User: The target is the antibiotic biosynthesis monooxygenase from Actinomycetes.

Target sequence: MKGSVRVLLHLRVPPGEENRVEDLYHRVSRELEGTPGLLRNELLQGLAVPEEWAVLSEWRDTDAFRAWENGPHHRDATAPLRPYQNRAAGSVFGLYEVRAEY

Starting minibinder: STLAEELEKAAMKLLSFLIRMLSPEAFERAIERLRNSGSPALQKYVRQFDEWDREWDESWNEFRREHFGDEASQ

Folding the sequences together gives this model.
């Protein structure tokens, strides 16, 4: 949807931790259910570098994302994933606006 | 180093267990008990948790500044 935003959370998942990260992701995602303007999220594993994962979330617009990240609960909801944060690409987080899609 | 890697792995497991098993209030109490334990090994886990929180907060504040012009939050 044009005007929607995508937020990336970059993760590094050491060998042997895959099931744990998936379990934590499901718990985080269940707590996020019903968040205004959160349209979906996905857990992705890199094919080229299998330890590099990401959570890709889709938000209706930047205002919806900002309302959530300025709210009181975003730190607690995302706390389980902090050990797996990955700064290798220069930042743990990415923000993109959808300019076109098919 | 191998010792730093083993500490990190053990800290990941311990933190995941505490988050999974405890209410937020009980979690805070458990962290304080570990911090005040007098055990260097247990205090190392708490320092690792604090380091992850600091790195997350730095990344989050850089992200907010870059995309929204916000000053760092505390």

Model: All structures and outcomes here are computed predictions, and none has been confirmed by experiment.

User: What does L14T do? Leu14, in the binder's first helix, has no stable contact with the target.

Model: The design is predicted to bind better and becomes the parent sequence. Thr14 hydrogen-bonds to target Arg20, and binder Phe17 settles against target Arg20, Asp23 and Leu24, while binder Met12, Leu15 and Ile19 lose contacts. The small polar side chain probably helps the helix seat differently.

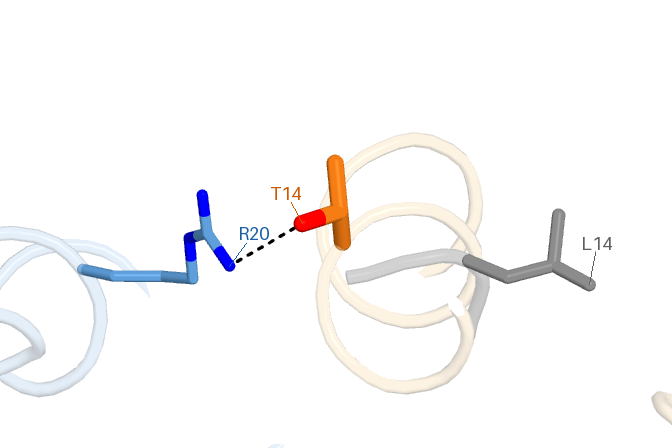
L14T beside target Arg20, with the old side chain in gray, the new one in orange and the target in blue. The close-ups each come from a single predicted structure, whose polar contacts are dashed; the text counts only contacts that most of the models share.

User: And F27A? Binder Phe27, in helix 2, also lacks a lasting target contact.

Model: This design is superior by the score, so the swap is kept. Ala27 has no regular partner either, but binder Lys13 gains a salt bridge to target Glu17, and binder Glu28 no longer sits near the like charge of target Asp76. The benefit is presumably indirect.

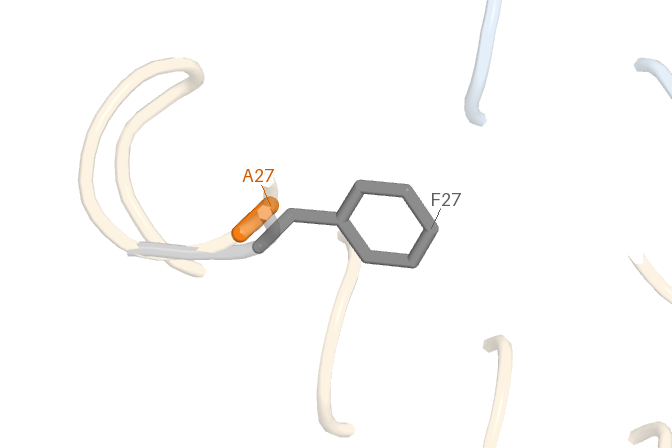
F27A, with no target residue near enough to draw.

User: Binder Lys13 now pairs with target Glu17 and rests on Tyr84. What about K13Q?

Model: Predicted binding is about the same, and the parent sequence stays. Gln13 touches target Glu17 without a salt bridge, which suggests that a neutral polar side chain is enough here.

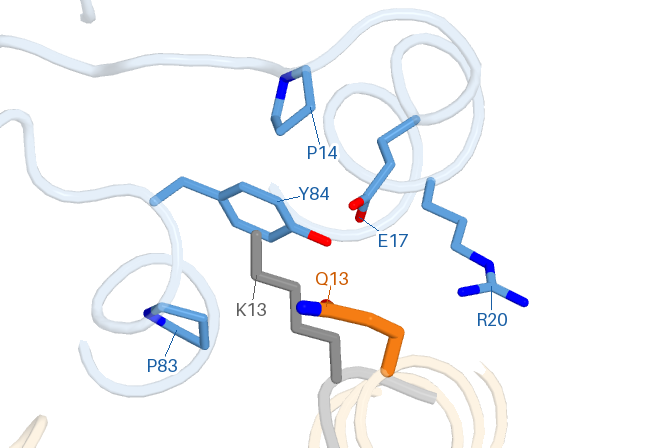
K13Q among target residues including Glu17, Arg20 and Tyr84.

User: How does L22I/D53G/F68S fare? In the binder, loop residue Leu22 makes a backbone hydrogen bond to target Arg27. In helix 3, Asp53 pairs with target Arg82, and Phe68 lies against target Thr62, Phe65, Arg66 and Leu95.

Model: It is far inferior by the score and is dropped. The binder cannot be placed reliably, so its new contacts are unknown. Losing a salt bridge, removing an aromatic ring and putting flexible glycine in a helix could all hurt, but no single swap can be blamed.

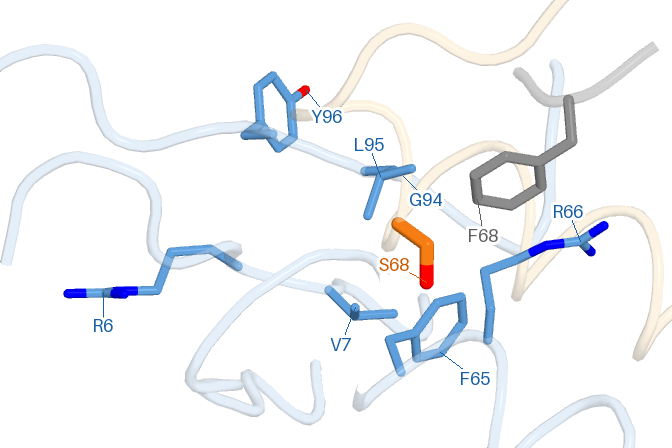
F68S laid onto the parent's pose, near target Phe65, Arg66 and Leu95.

User: What about R64K? Binder Arg64, in helix 3, forms a salt bridge with target Glu69 and sits near the positive Arg66.

Model: The design is level with the parent sequence by the score and is not adopted. Lys64 preserves the salt bridge, although binder Trp60 loses its hydrogen bond to that glutamate. Either positive side chain seems to fit.

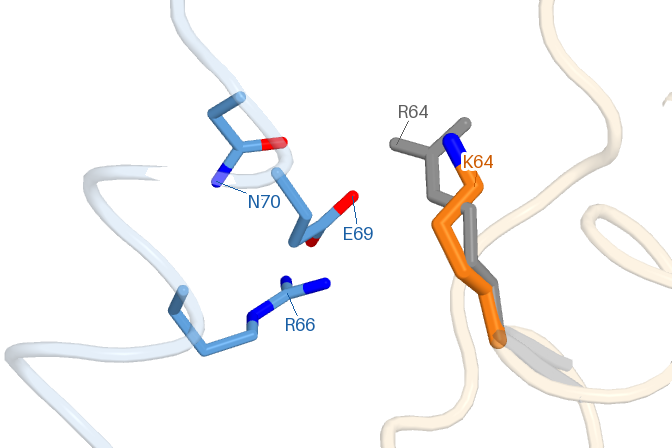
R64K with target Arg66, Glu69 and Asn70.

User: Next to it, binder Phe63 nestles against target Phe65, Phe93, Gly94 and Leu95. What does F63Y do?

Model: It is predicted to bind far worse, so Phe63 stays. No trustworthy arrangement of the complex emerges. Tyrosine adds only a hydroxyl, and this largely nonpolar patch probably offers that group neither room nor a hydrogen-bond partner.

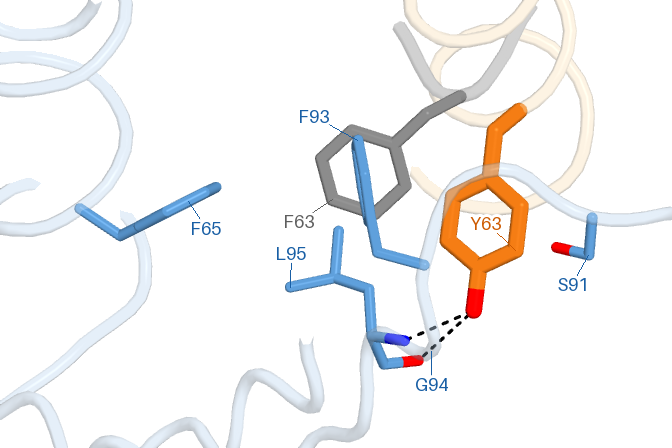
F63Y near target Phe65, Phe93, Gly94 and Leu95.

User: And W56L? Binder Trp56, in helix 3, touches target Leu9, Thr78, Arg82, Gln85 and Phe93, with a backbone hydrogen bond to Gln85.

Model: By the score this design is far inferior, and it is discarded. Its placement is too uncertain to show contacts. Leucine is hydrophobic too, but is likely too small to span the surface that the indole ring covers.

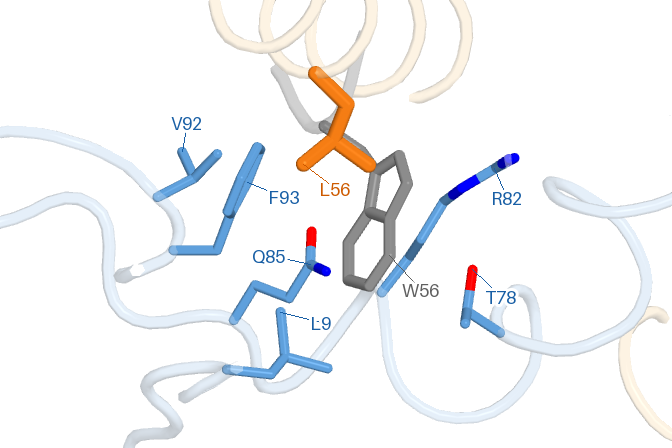
W56L among target Leu9, Thr78, Arg82, Gln85 and Phe93.

User: One turn along, binder Trp60 contacts target Phe65, Glu69, His74 and Phe93, and hydrogen-bonds to Glu69. What happens with W60R?

Model: Predicted binding hardly changes, and the parent sequence keeps Trp60. Arg60 gives up both target phenylalanines but forms a salt bridge with Glu69 and hydrogen bonds to its backbone and to His74. Polar contacts appear to make up for the lost aromatic packing.

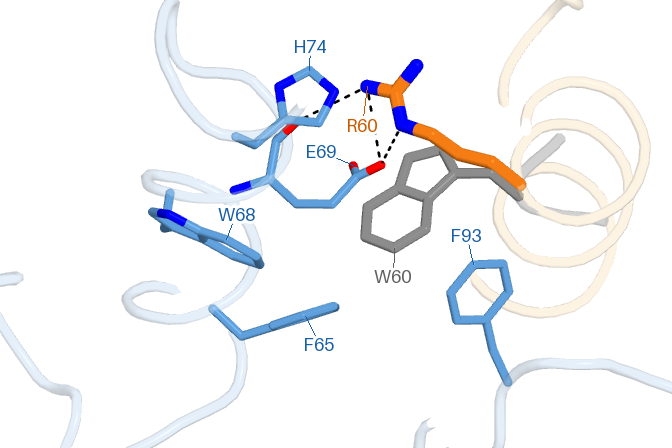
W60R with target Phe65, Trp68, Glu69, His74 and Phe93.

User: Binder Glu62, on the same helix, has a salt bridge to target Arg87. What about E62D?

Model: The two designs are comparable by the score, so Glu62 remains. The shorter Asp62 has no consistent target contact, while binder Glu55 comes to rest on target Arg87. This salt bridge seems dispensable.

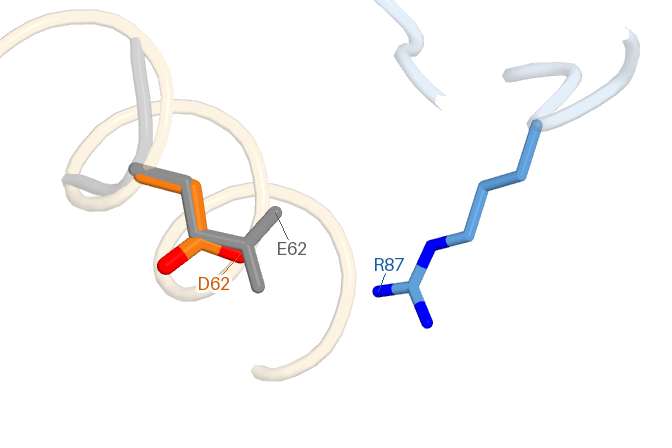
E62D beside target Arg87.

User: What does W52E do? Binder Trp52, in helix 3, leans on target Arg82 and Pro83 and makes a backbone hydrogen bond to Gln85.

Model: The design is predicted to bind better and is the new parent sequence. Glu52 retains the Pro83 contact and the backbone bond. Binder Arg20 shifts from target Ala79 toward Pro83 and Arg82, and binder Met21 meets target Leu24. A negative charge may suit this arginine-rich neighborhood, though no new salt bridge appears to support that idea.

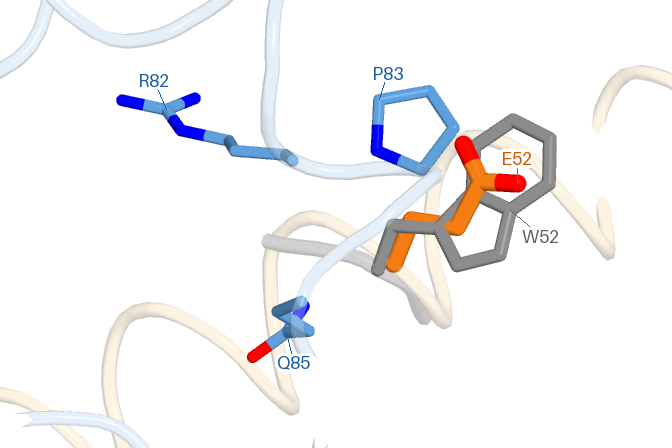
W52E with target Arg82, Pro83 and Gln85.

User: How about S23N/D57E/D70H? Binder Ser23, in a loop, grazes target Arg27, and binder Asp57, in helix 3, pairs with target Arg75. Binder Asp70, in the tail, pairs with target Arg66 but lies near the negative Glu69.

Model: This combination is inferior by the score and is set aside. Asn23 still only brushes Arg27 and Glu57 keeps its salt bridge, but His70 has no stable contact. Binder Glu58 also loses its bridge to target Arg87. The two lost charge pairs are a plausible cause, though the swaps cannot be judged separately.

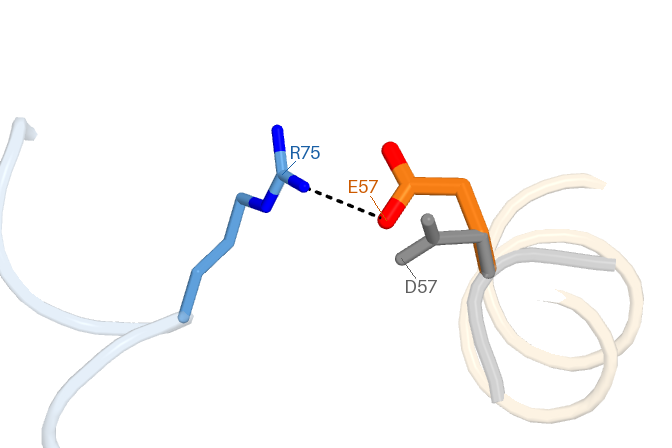
D57E beside target Arg75.

User: Binder Lys13 still lies against target Glu17 and forms a salt bridge with it. What does K13F do?

Model: It is predicted to bind worse, so Lys13 is retained. Phe13 touches Glu17 without pairing charges. Glutamine also lost that bridge, at no evident cost in an earlier parent, so the likelier problem is a bulky nonpolar ring in a polar spot.

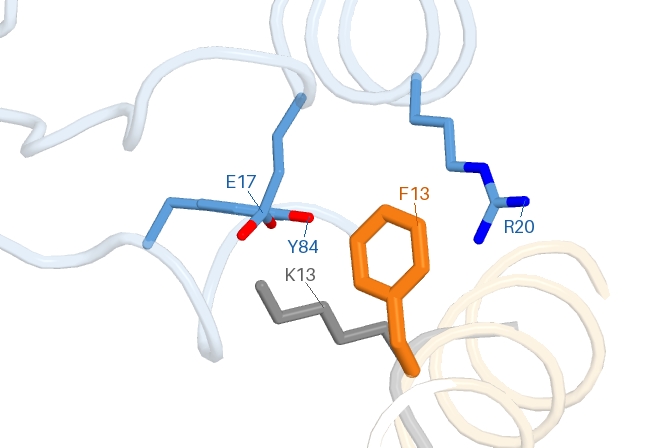
K13F with target Glu17, Arg20 and Tyr84.

User: And I31L? Binder Ile31, in helix 2, makes no persistent contact with the target.

Model: The score is essentially unchanged, and the parent sequence stands. Leu31 also stays off the interface, while target Gln85 trades its hydrogen bond with binder Trp56 for one with binder Ser59. A similar hydrophobic residue seems to serve equally well.

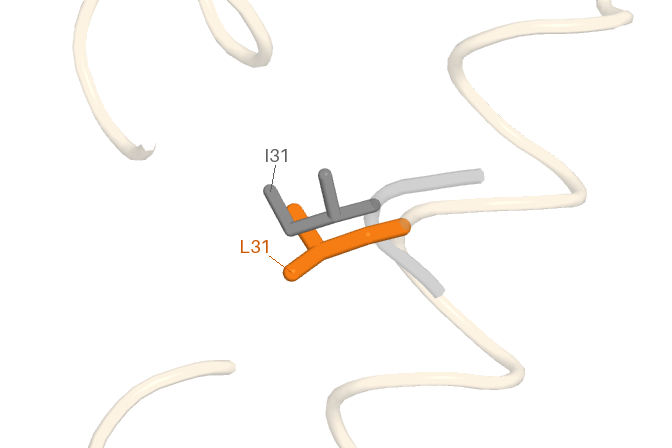
I31L, with no target residue within drawing range.

User: The binder's own Arg20, in helix 1, rests on target Pro80 and Pro83, close to the like charge of Arg82. What about R20M?

Model: The design is predicted to bind far worse and is not kept. Met20 lies on target Ala79 and Pro80 and leaves Pro83. Binder Pro24 moves from target Asp76 to Glu31, and binder Trp56 loses its backbone bond to target Gln85. Arginine may help position the binder, but new polar contacts form with target Arg27 and Arg75, so the contacts do not fully explain so large a drop.

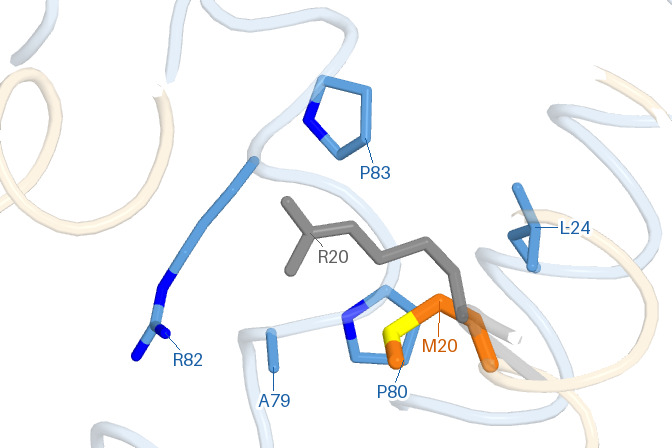
Binder swap R20M near target Ala79, Pro80, Arg82 and Pro83.

User: What happens with Y45F? Binder Tyr45, in helix 3, has no regular partner on the target.

Model: It roughly ties with the parent sequence by the score and is not adopted. Phe45 has no partner either, and the hydrogen bond with target Gln85 again passes from binder Trp56 to Ser59. The tyrosine hydroxyl appears to matter little.

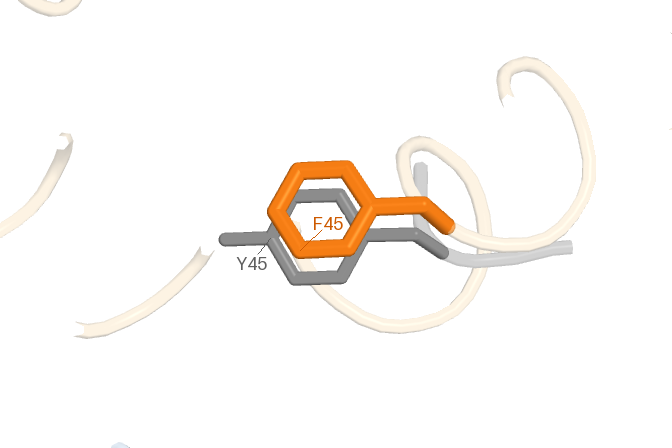
Y45F, with no target residue close enough to show.

User: What about Y45F/F63M/H67N? In the binder's third helix, Tyr45 is off the interface, Phe63 touches target Phe65, Phe93 and Leu95, and His67 touches that same leucine.

Model: This design is superior by the score, and all three swaps enter the parent sequence. Met63 and Asn67 keep their predecessors' partners, and Phe45 still has none. Binder Ser59 gains a hydrogen bond to target Gln85, while binder Glu52 and Trp56 lose theirs. Flexible, nonpolar methionine may adapt to the patch in a way tyrosine cannot. Y45F alone is neutral, which points toward the other swaps or the combination, without singling out one.

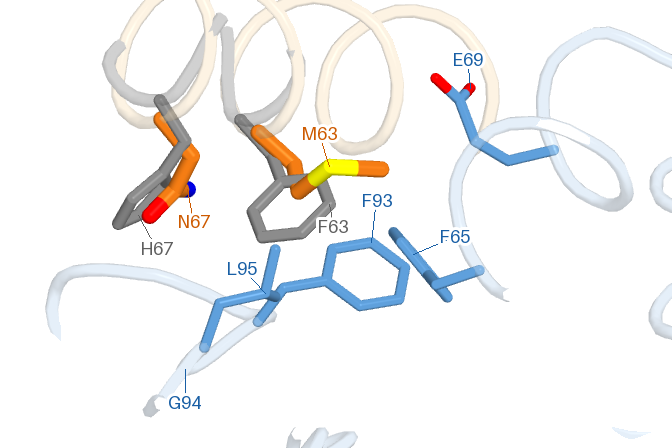
F63M and H67N near target Phe65, Phe93 and Leu95.

User: Binder Arg64 now touches target Glu69, forms a salt bridge with it and hydrogen-bonds to Asn70, still close to Arg66. What does R64L do?

Model: Predicted binding is much the same, so Arg64 stays. Leu64 simply rests on target Glu69, and binder Glu52 and Trp56 regain their backbone bonds to target Gln85. Together with the lysine design, this suggests a tolerant position where charge is optional.

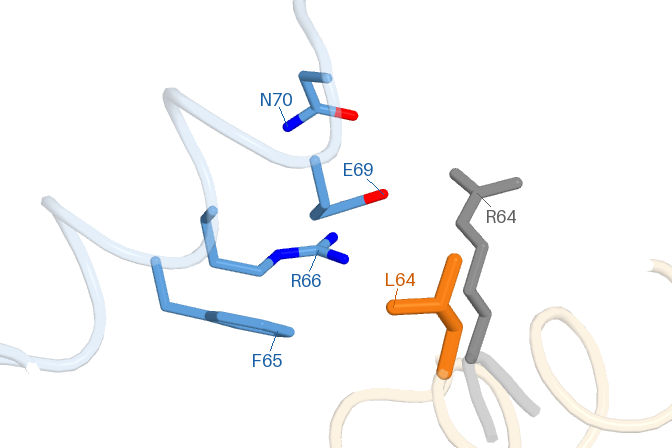
R64L with target Phe65, Arg66, Glu69 and Asn70.

User: Which design is best overall?

Model: The one carrying L14T/F27A/Y45F/W52E/F63M/H67N, which is predicted to bind far better than the starting minibinder.

Its sequence: STLAEELEKAAMKTLSFLIRMLSPEAAERAIERLRNSGSPALQKFVRQFDEEDREWDESWNEMRRENFGDEASQ

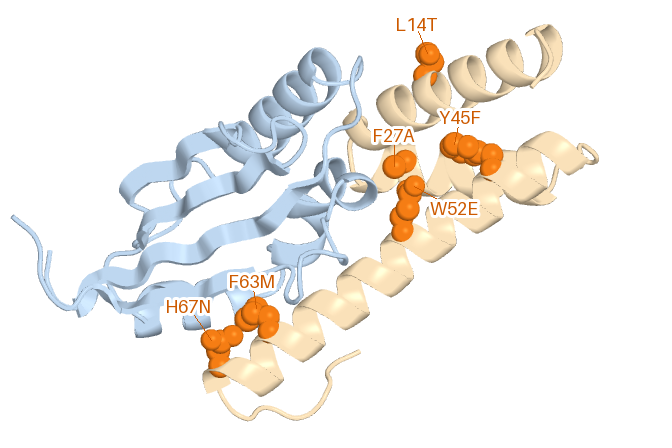
The whole final complex, with the target in pale blue, the binder in pale orange and side chains that differ from the start as orange spheres.

User: What does this target want from a binder?

Model: The predictions favor a hydrophobic face on binder helix 3. It has a large aromatic Trp56 reaching target Leu9 and Phe93, and a nonpolar methionine or phenylalanine at position 63 against target Phe65, Phe93 and Leu95. Binder Phe68 extends that face, and binder Asp53, Asp57 and Asp70 pair with target Arg82, Arg75 and Arg66, although these four positions are changed only in combinations.

On binder helix 1, the predictions favor Thr14 for its hydrogen bond, Arg20 against target Pro80 and Pro83, and a polar residue at 13. Elsewhere in the binder they prefer Ala27 and Glu52 to large aromatics, while positions 31, 45, 60, 62 and 64 tolerate the alternatives tried.

The swaps to avoid are leucine at 56, tyrosine at 63, methionine at 20 and phenylalanine at 13, along with the combinations L22I/D53G/F68S and S23N/D57E/D70H.